The binder covers a patch of an Actinomycetes acyl-CoA dehydrogenase where a helix bearing both charged and hydrophobic side chains lies beside a proline-rich loop. The binder is a nanobody, with three variable loops, CDR1 to CDR3, on a supporting framework.

Target sequence: MTTRPAWDWDLLDAHDRLLDQPVSPAFTSRFDAEAWLGETWRQLATQGVAAARLAHHGVPAAPPLPLEGR

Starting nanobody: EVQLLESGGGEVQPGGSLRLSCAASGFTIDEYYMSWYRQAPGKQREWVSIIAIFILKFYAESVKGRFTISRDNAKNTLYLQMSSLRAEDTAVYYCARHPSPGSDATDDDENNYWGQGTLVTVKP

Co-folded model of the target and the binder:
């Protein structure tokens, strides 16, 4: 059995617009999506990401999380 | 009915520590993003910290390294452990539950549920 990755992050700029780059990986679980964001948010912030919004099958599943861990 | 009841505030000396609690009822705390905000006299309410569903936690820069957000799912209670307190941390602290998963509420604090607040006073 294989479960397709269905979770990813919409990576938003300071104007709440979806960025073309960077691109979120896809994850098989919400837990792994959160772990990835916790490990990478500083790098994402340097690339212009101001918030991350969890999506499931391309549909927003939670409010945006601001990336303010400077 | 959703309710959030903060406690644990009080007077403390600079450099001291306090743990704030937010007892939740009417929902299961581990199903929502939860956060702490604070409002100092004469100032706008400001975000302090947020905890997501599993392991993700973020902090405002002004409190990073000094405050820790956590929750106890068995007690349905959110915590804010504050240490190295400073006079500028004096404020009423509020617990908030963010909108349900799947809601596309953009920057809409009107959909949060709020507690009554608990006062933290750090003496000058």
């Amino acid at each position: 059995m294989t479960t397709r990755p269905a979770w990813d992050w919409d990576l938003l700029d300071a104007h709440d617009r979806l960025l073309d780059q960077p691109v979120s990986p896809a994850f098989t679980s919400r837990f792994d999506a959160e772990a990835w964001l916790g490990e990478t948010w500083r790098q994402l912030a340097t690339q212009g990401v101001a918030a991350a919004r969890l999506a499931h099958h391309g549909v927003p599943a939670a409010p945006p999380l601001p990336l303010e861990g400077r | 009915e959703v309710q959030l009841l903060e406690s644990g505030g009080g007077e403390v000396q600079p450099g001291g520590s306090l743990r704030l609690s937010c007892a939740a009822s009417g929902f299961t705390i581990d199903e929502y993003y939860m956060s702490w905000y604070r409002q100092a006299p004469g100032k706008q309410r400001e975000w302090v910290s947020i905890i997501a569903i599993f392991i993700l936690k973020f902090y405002a820069e002004s409190v990073k390294g000094r405050f820790t957000i956590s929750r106890d799912n068995a007690k349905n209670t959110l915590y804010l452990q504050m240490s190295s307190l400073r006079a500028e941390d004096t404020a009423v602290y509020y617990c908030a539950r963010h909108p349900s998963p799947g809601s596309d509420a953009t920057d809409d604090d009107e959909n949060n549920y709020w507690g009554q607040g608990t006062l933290v006073t750090v003496k000058p």

All structures and binding outcomes here are computed, and none comes from an assay. Numbering runs sequentially along each chain and follows no antibody scheme. Each candidate carries replacements in the nanobody and is compared with the reference, the best design so far. At first this is the starting nanobody, whose position on the target is uncertain.

## Candidate 1

Glycine in place of Ile55, with proline in place of Gly102, is expected to reduce affinity. CDR2 loses a hydrophobic side chain and CDR3 loses backbone freedom. Either could matter, but neither design is placed reliably enough for contacts to tell.

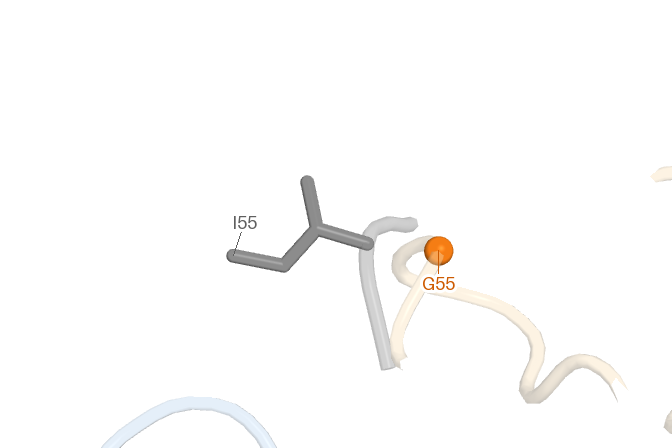
Glycine in place of Ile55, with no target residue near enough to draw; close-ups show old side chains in gray, new ones in orange and target residues in blue. Dashes in these pictures mark polar contacts in a single prediction; the text goes by what most predictions agree on, which may be fewer bonds.

## Candidate 2

With asparagine in place of Ala52, isoleucine in place of Phe58 and phenylalanine in place of Pro99, computed binding goes down. CDR2 gives up an aromatic ring and CDR3 gains one, with no dependable contacts to explain the result.

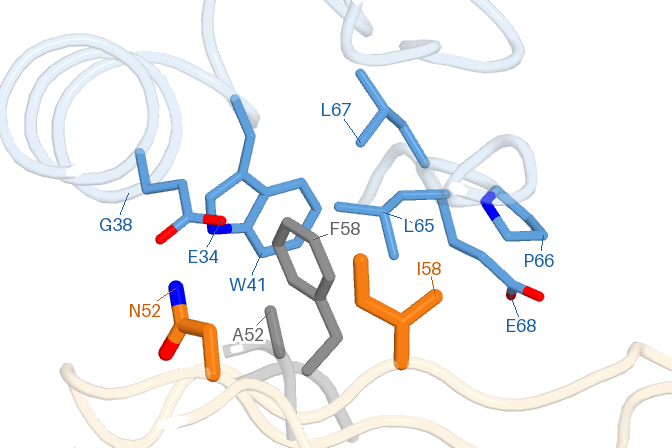
Isoleucine at 58 and asparagine at 52, with target Glu34, Trp41, Leu65 and Leu67.

## Candidate 3

Leucine in place of Tyr33, isoleucine in place of Asp104 and valine in place of Ala105 are together predicted to be harmful. Making CDR1 and CDR3 more hydrophobic in this way leaves the binding geometry unresolved.

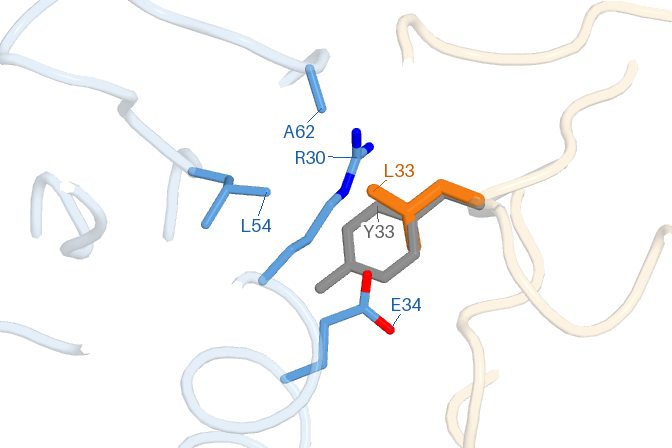
Leucine in place of Tyr33, with target Arg30, Glu34, Leu54 and Ala62.

## Candidate 4

The calculation disfavors lysine in place of Ala52 combined with aspartate in place of Phe54. Two nonpolar CDR2 residues become charged. Charges are costly to bury without partners, a possible explanation that the uncertain structure cannot confirm.

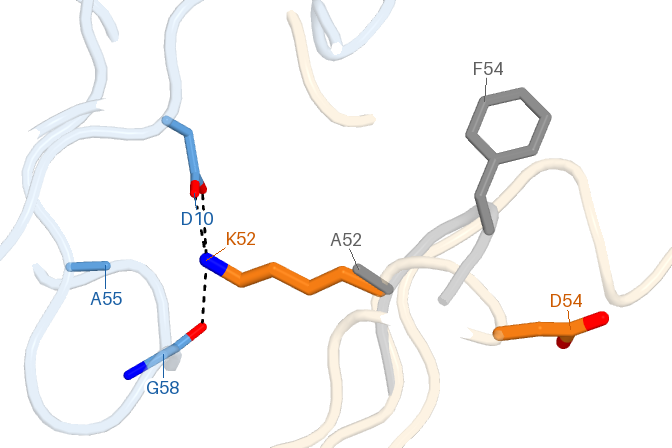
Lysine at 52 and aspartate at 54, with target Asp10, Ala55 and Gly58.

## Candidate 5

A design with proline in place of Ile55, isoleucine in place of Leu56 and arginine in place of Tyr59 scores below the reference. Proline removes a backbone hydrogen-bond donor, which might hinder CDR2, although no trustworthy contacts are available.

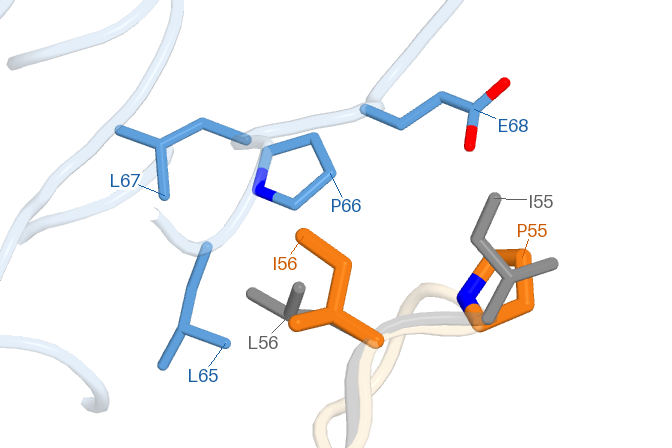
Isoleucine at 56 and proline at 55, with target Leu65 through Glu68.

## Candidate 6

Lysine in place of Tyr33 and threonine in place of Ile53 lower computed binding. Both reduce the nonpolar bulk available for packing, but the complex is too poorly defined to establish that as the cause.

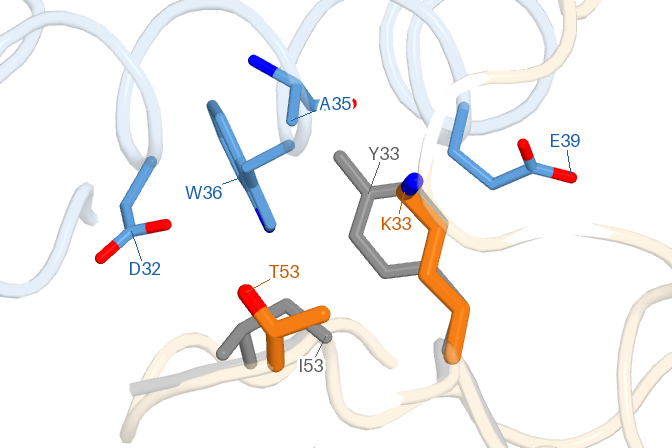
Lysine at 33 and threonine at 53, with target Asp32, Ala35, Trp36 and Glu39.

## Candidate 7

Arginine in place of both Ala52 and Ile53, plus isoleucine in place of Gly102, is expected to weaken binding. Adjacent long, positive side chains may be hard to accommodate, though the nanobody's placement remains unsettled.

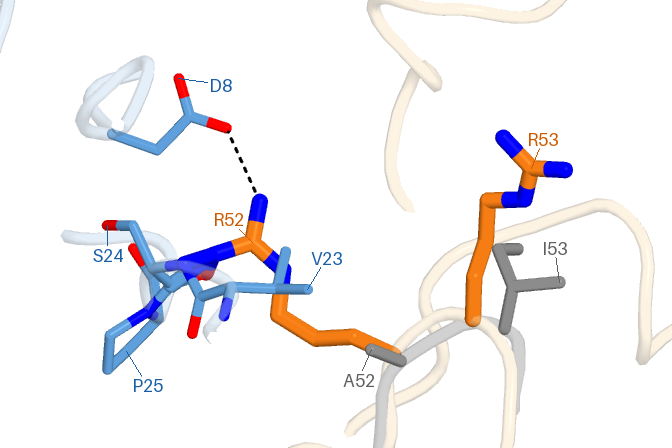
Arginines at 52 and 53, with target Asp8, Val23, Ser24 and Pro25.

## Candidate 8

Leucine in place of Phe54, alanine in place of Leu56 and tyrosine in place of Ala105 are disfavored as a set. Smaller CDR2 side chains may offer less packing, an inference from chemistry alone.

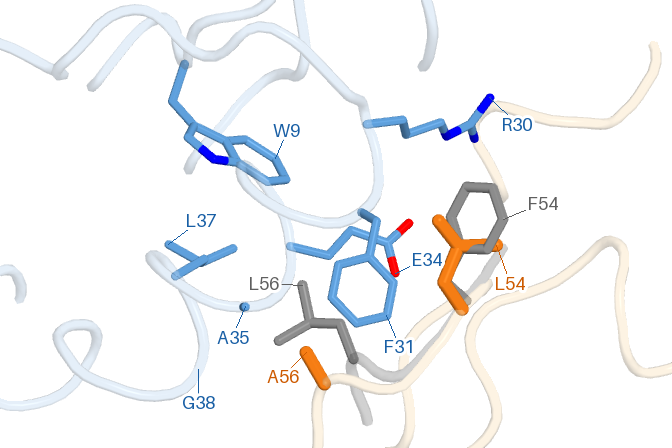
Leucine at 54 and alanine at 56, with target Arg30, Phe31, Glu34 and Leu37.

## Candidate 9

With histidine in place of Leu56 and asparagine in place of Tyr59, predicted affinity falls. CDR2 becomes more polar, and no reliable structure shows why that is unfavorable. The starting nanobody is still the reference.

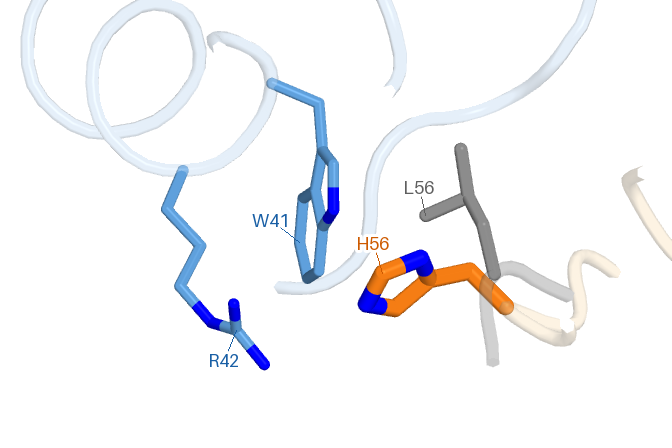
Histidine in place of Leu56, with target Trp41 and Arg42.

## Candidate 10

Leucine in place of both Ile53 and Phe54, with lysine in place of Phe58, scores below the reference. Two aromatic rings disappear and a charge arrives, but the uncertain model cannot apportion the loss.

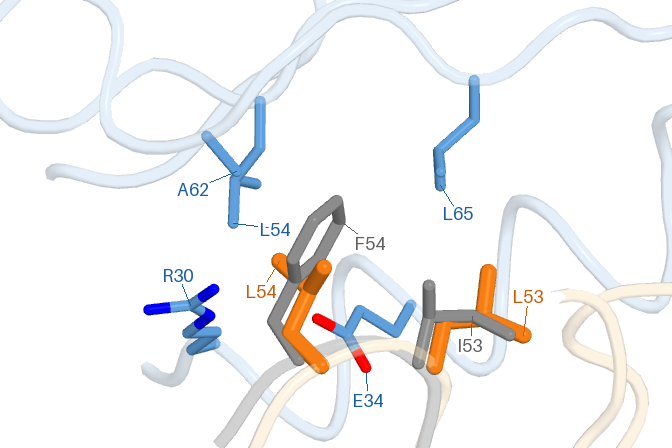
Leucines at binder positions 53 and 54, with target Arg30, Glu34, Ala62 and Leu65.

## Candidate 11

Methionine in place of Phe58, with proline in place of Asp107, is expected to enhance affinity. The nanobody now takes up a well-defined position. Its Met58 rests against target Trp41, Leu65 and Leu67, while its Pro107 meets target Pro63 and Pro64.

Flexible methionine can adapt to a hydrophobic cluster, and proline plausibly suits a nonpolar, proline-rich loop better than a charged aspartate does. Since the replacements arrive together, neither can take the credit alone. Both are carried forward in the new reference.

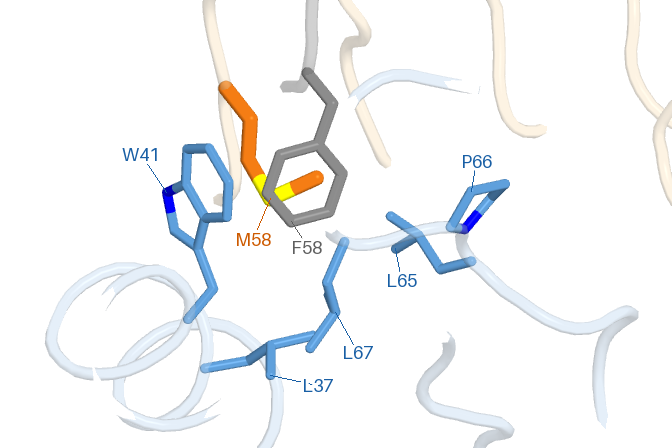
Methionine in place of Phe58, with target Leu37, Trp41, Leu65, Pro66 and Leu67.

## Candidate 12

With tryptophan in place of both Tyr33 and Phe54, and glycine in place of Ser103, computed binding goes down sharply. In the reference, Tyr33 lies against target Ala62 and Leu65. Binder Phe54 fits against target Arg30, Phe31 and Glu34, with a backbone hydrogen bond to that glutamate, while binder Ser103 only grazes the target loop.

The candidate has no clear placement. Its larger rings may overfill spaces that suit the original aromatics.

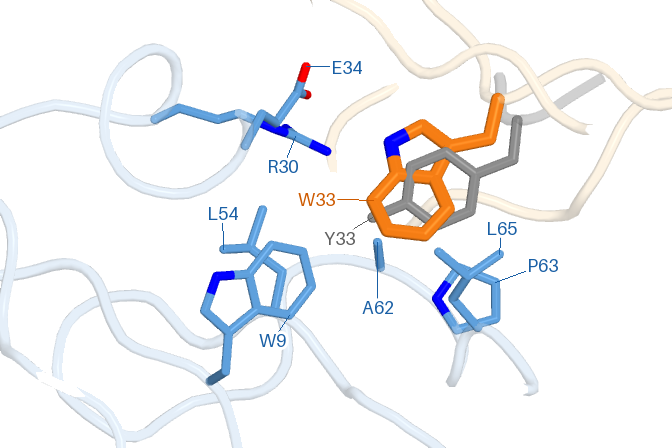
Tryptophan in place of Tyr33, with target Trp9, Arg30, Glu34, Ala62 and Leu65.

## Candidate 13

Asparagine in place of Ala52, leucine in place of His98 and methionine in place of Pro101 are predicted to be very harmful. The original residues make only light contact: Ala52 with target Glu34, His98 with target Pro66, and Pro101 with target Ala61 through Pro63. Such contacts hardly explain why the defined binding geometry is lost. Crowding near the glutamate or a reshaped CDR3 could be responsible.

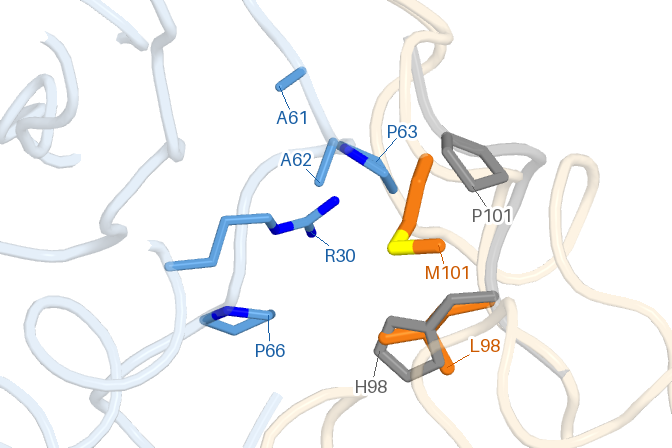
Methionine at 101 and leucine at 98, overlaid on the reference pose, with target Ala61, Ala62, Pro63 and Pro66.

## Candidate 14

Asparagine in place of Ala52, now with isoleucine in place of both Pro101 and Gly102, scores far below the reference. Binder Ala52 and Pro101 only brush the target, but Gly102 forms a hydrogen bond with target Ala61, backbone to backbone. Branched isoleucines may prevent the loop shape that this bond needs, although the candidate cannot be positioned well enough to check.

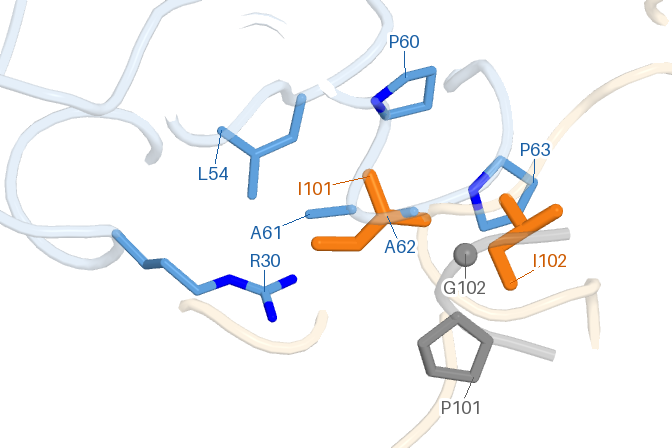
Isoleucines at 101 and 102, overlaid on the reference pose, with target Arg30 and Pro60 through Pro63.

## Candidate 15

Leucine in place of both Ile53 and Ile55 is expected to reduce affinity greatly. In the reference, both residues hydrogen-bond through their backbones to target Glu34, and Ile55 also nestles against target Phe31, Glu34 and Ala35. The candidate loses its reliable placement. Leucine differs from isoleucine only in where it branches, and the contacts do not explain so large a drop.

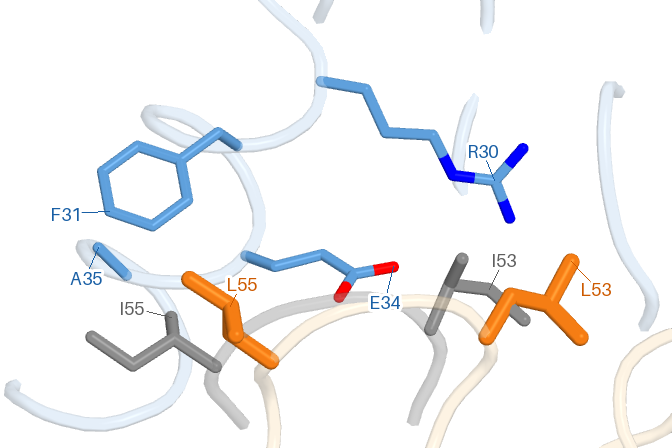
Leucines at 53 and 55, with target Arg30, Phe31, Glu34 and Ala35.

## Candidate 16

Lysine in place of Ser100 and arginine in place of Gly102 are disfavored by the calculation. Binder Ser100 skims target Pro63 in the reference, and Gly102 supplies the backbone bond to target Ala61. The new contacts are uncertain, but this stretch of target offers no acidic partner for two long, positive side chains, which may contribute. Candidate 11 remains the reference.

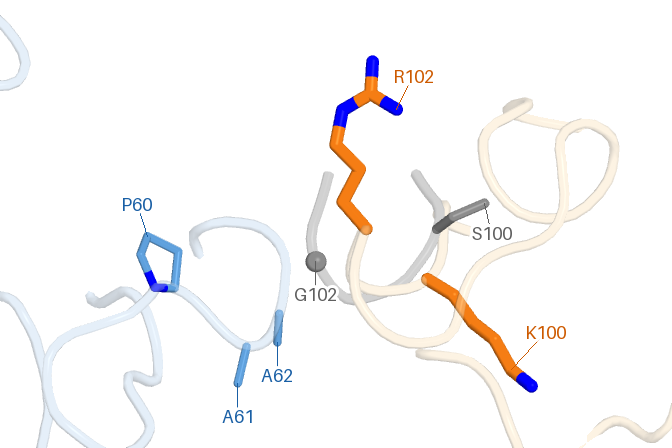
Arginine at 102 and lysine at 100, with target Pro60, Ala61 and Ala62.

## Candidate 17

With leucine in place of both Ile53 and Ile55, and phenylalanine in place of Met58, computed binding goes up sharply, making this the new reference. The nanobody shifts on the target. Leu53 keeps the backbone bond to target Glu34 and adds packing against target Arg30, while Leu55 retains the contacts of Ile55. Phe58 stays on target Leu65 but exchanges target Trp41 and Leu67 for Pro66, Gly69 and Arg70.

Elsewhere, binder Trp47 now meets target Pro66, and binder Lys57 and Tyr59 gain backbone hydrogen bonds to target Arg70 and Gly69, respectively. Target Arg42 loses both its salt bridge with binder Glu61 and its unfavorable closeness to binder Lys64. Binder Pro99 no longer rests on target Pro63.

This candidate differs from candidate 15 only at position 58, so phenylalanine is strongly favored over methionine when both leucines are present. The ring may support a shifted arrangement in which the leucines fit. A replacement's value can therefore depend on what accompanies it.

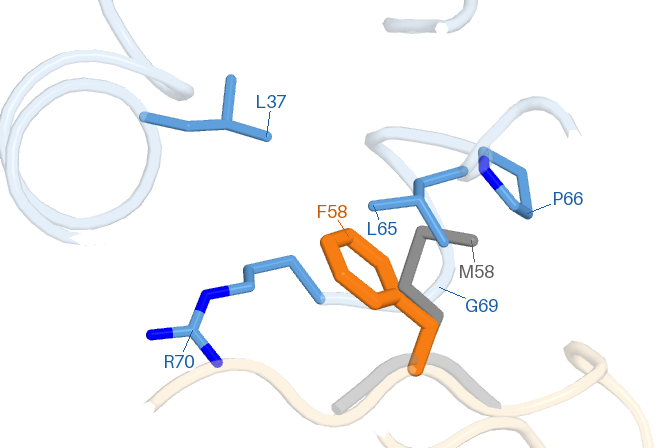
Phenylalanine in place of Met58, with the old binder overlaid on the new pose beside target Leu65, Pro66, Gly69 and Arg70.

## What the predictions favor

Candidate 17 is the best design overall and scores far above the start. It carries leucine in place of Ile53 and Ile55 and proline in place of Asp107, with position 58 back to its original phenylalanine.

Final nanobody: EVQLLESGGGEVQPGGSLRLSCAASGFTIDEYYMSWYRQAPGKQREWVSIIALFLLKFYAESVKGRFTISRDNAKNTLYLQMSSLRAEDTAVYYCARHPSPGSDATPDDENNYWGQGTLVTVKP

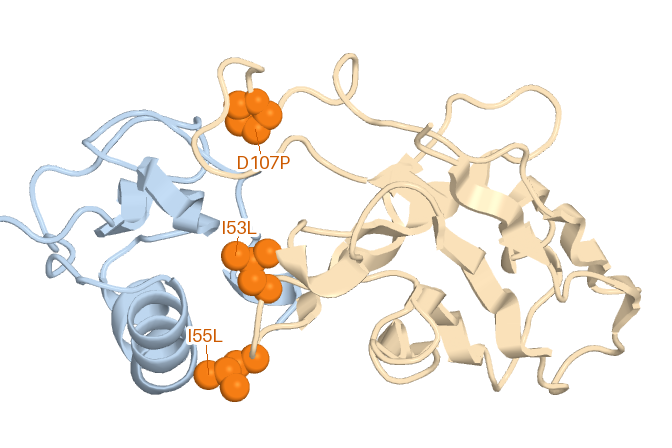
The whole final complex, with the target pale blue, the binder pale orange and side chains that differ from the start as orange spheres.

On the target helix, the predictions favor a hydrophobic CDR2 with its backbone available for hydrogen bonding. Binder Leu53, Phe54, Leu55 and Leu56 all bond through the backbone to target Glu34, while their side chains cover target Arg30, Phe31, Ala35 and Leu37.

Along the target's proline-rich stretch, the favored side chains are mostly rings. Binder Phe58, in company with the leucines, lies against target Leu65 and Pro66, supported by binder Trp47 and Ile50 and by backbone bonds from positions 57 and 59. Binder Tyr33, His98 and Pro107 gather around target Pro63, and binder Pro101 reaches target Trp7.

The calculation disfavors combinations that put charges into the nonpolar positions of CDR2, enlarge binder Ala52 or Gly102, or replace binder Tyr33, Phe54 or Leu56, even with similar residues. These cautions come from grouped replacements, so none is established for a single position. The clearest thing to avoid is methionine at 58 alongside leucines at 53 and 55, where the predictions strongly prefer phenylalanine.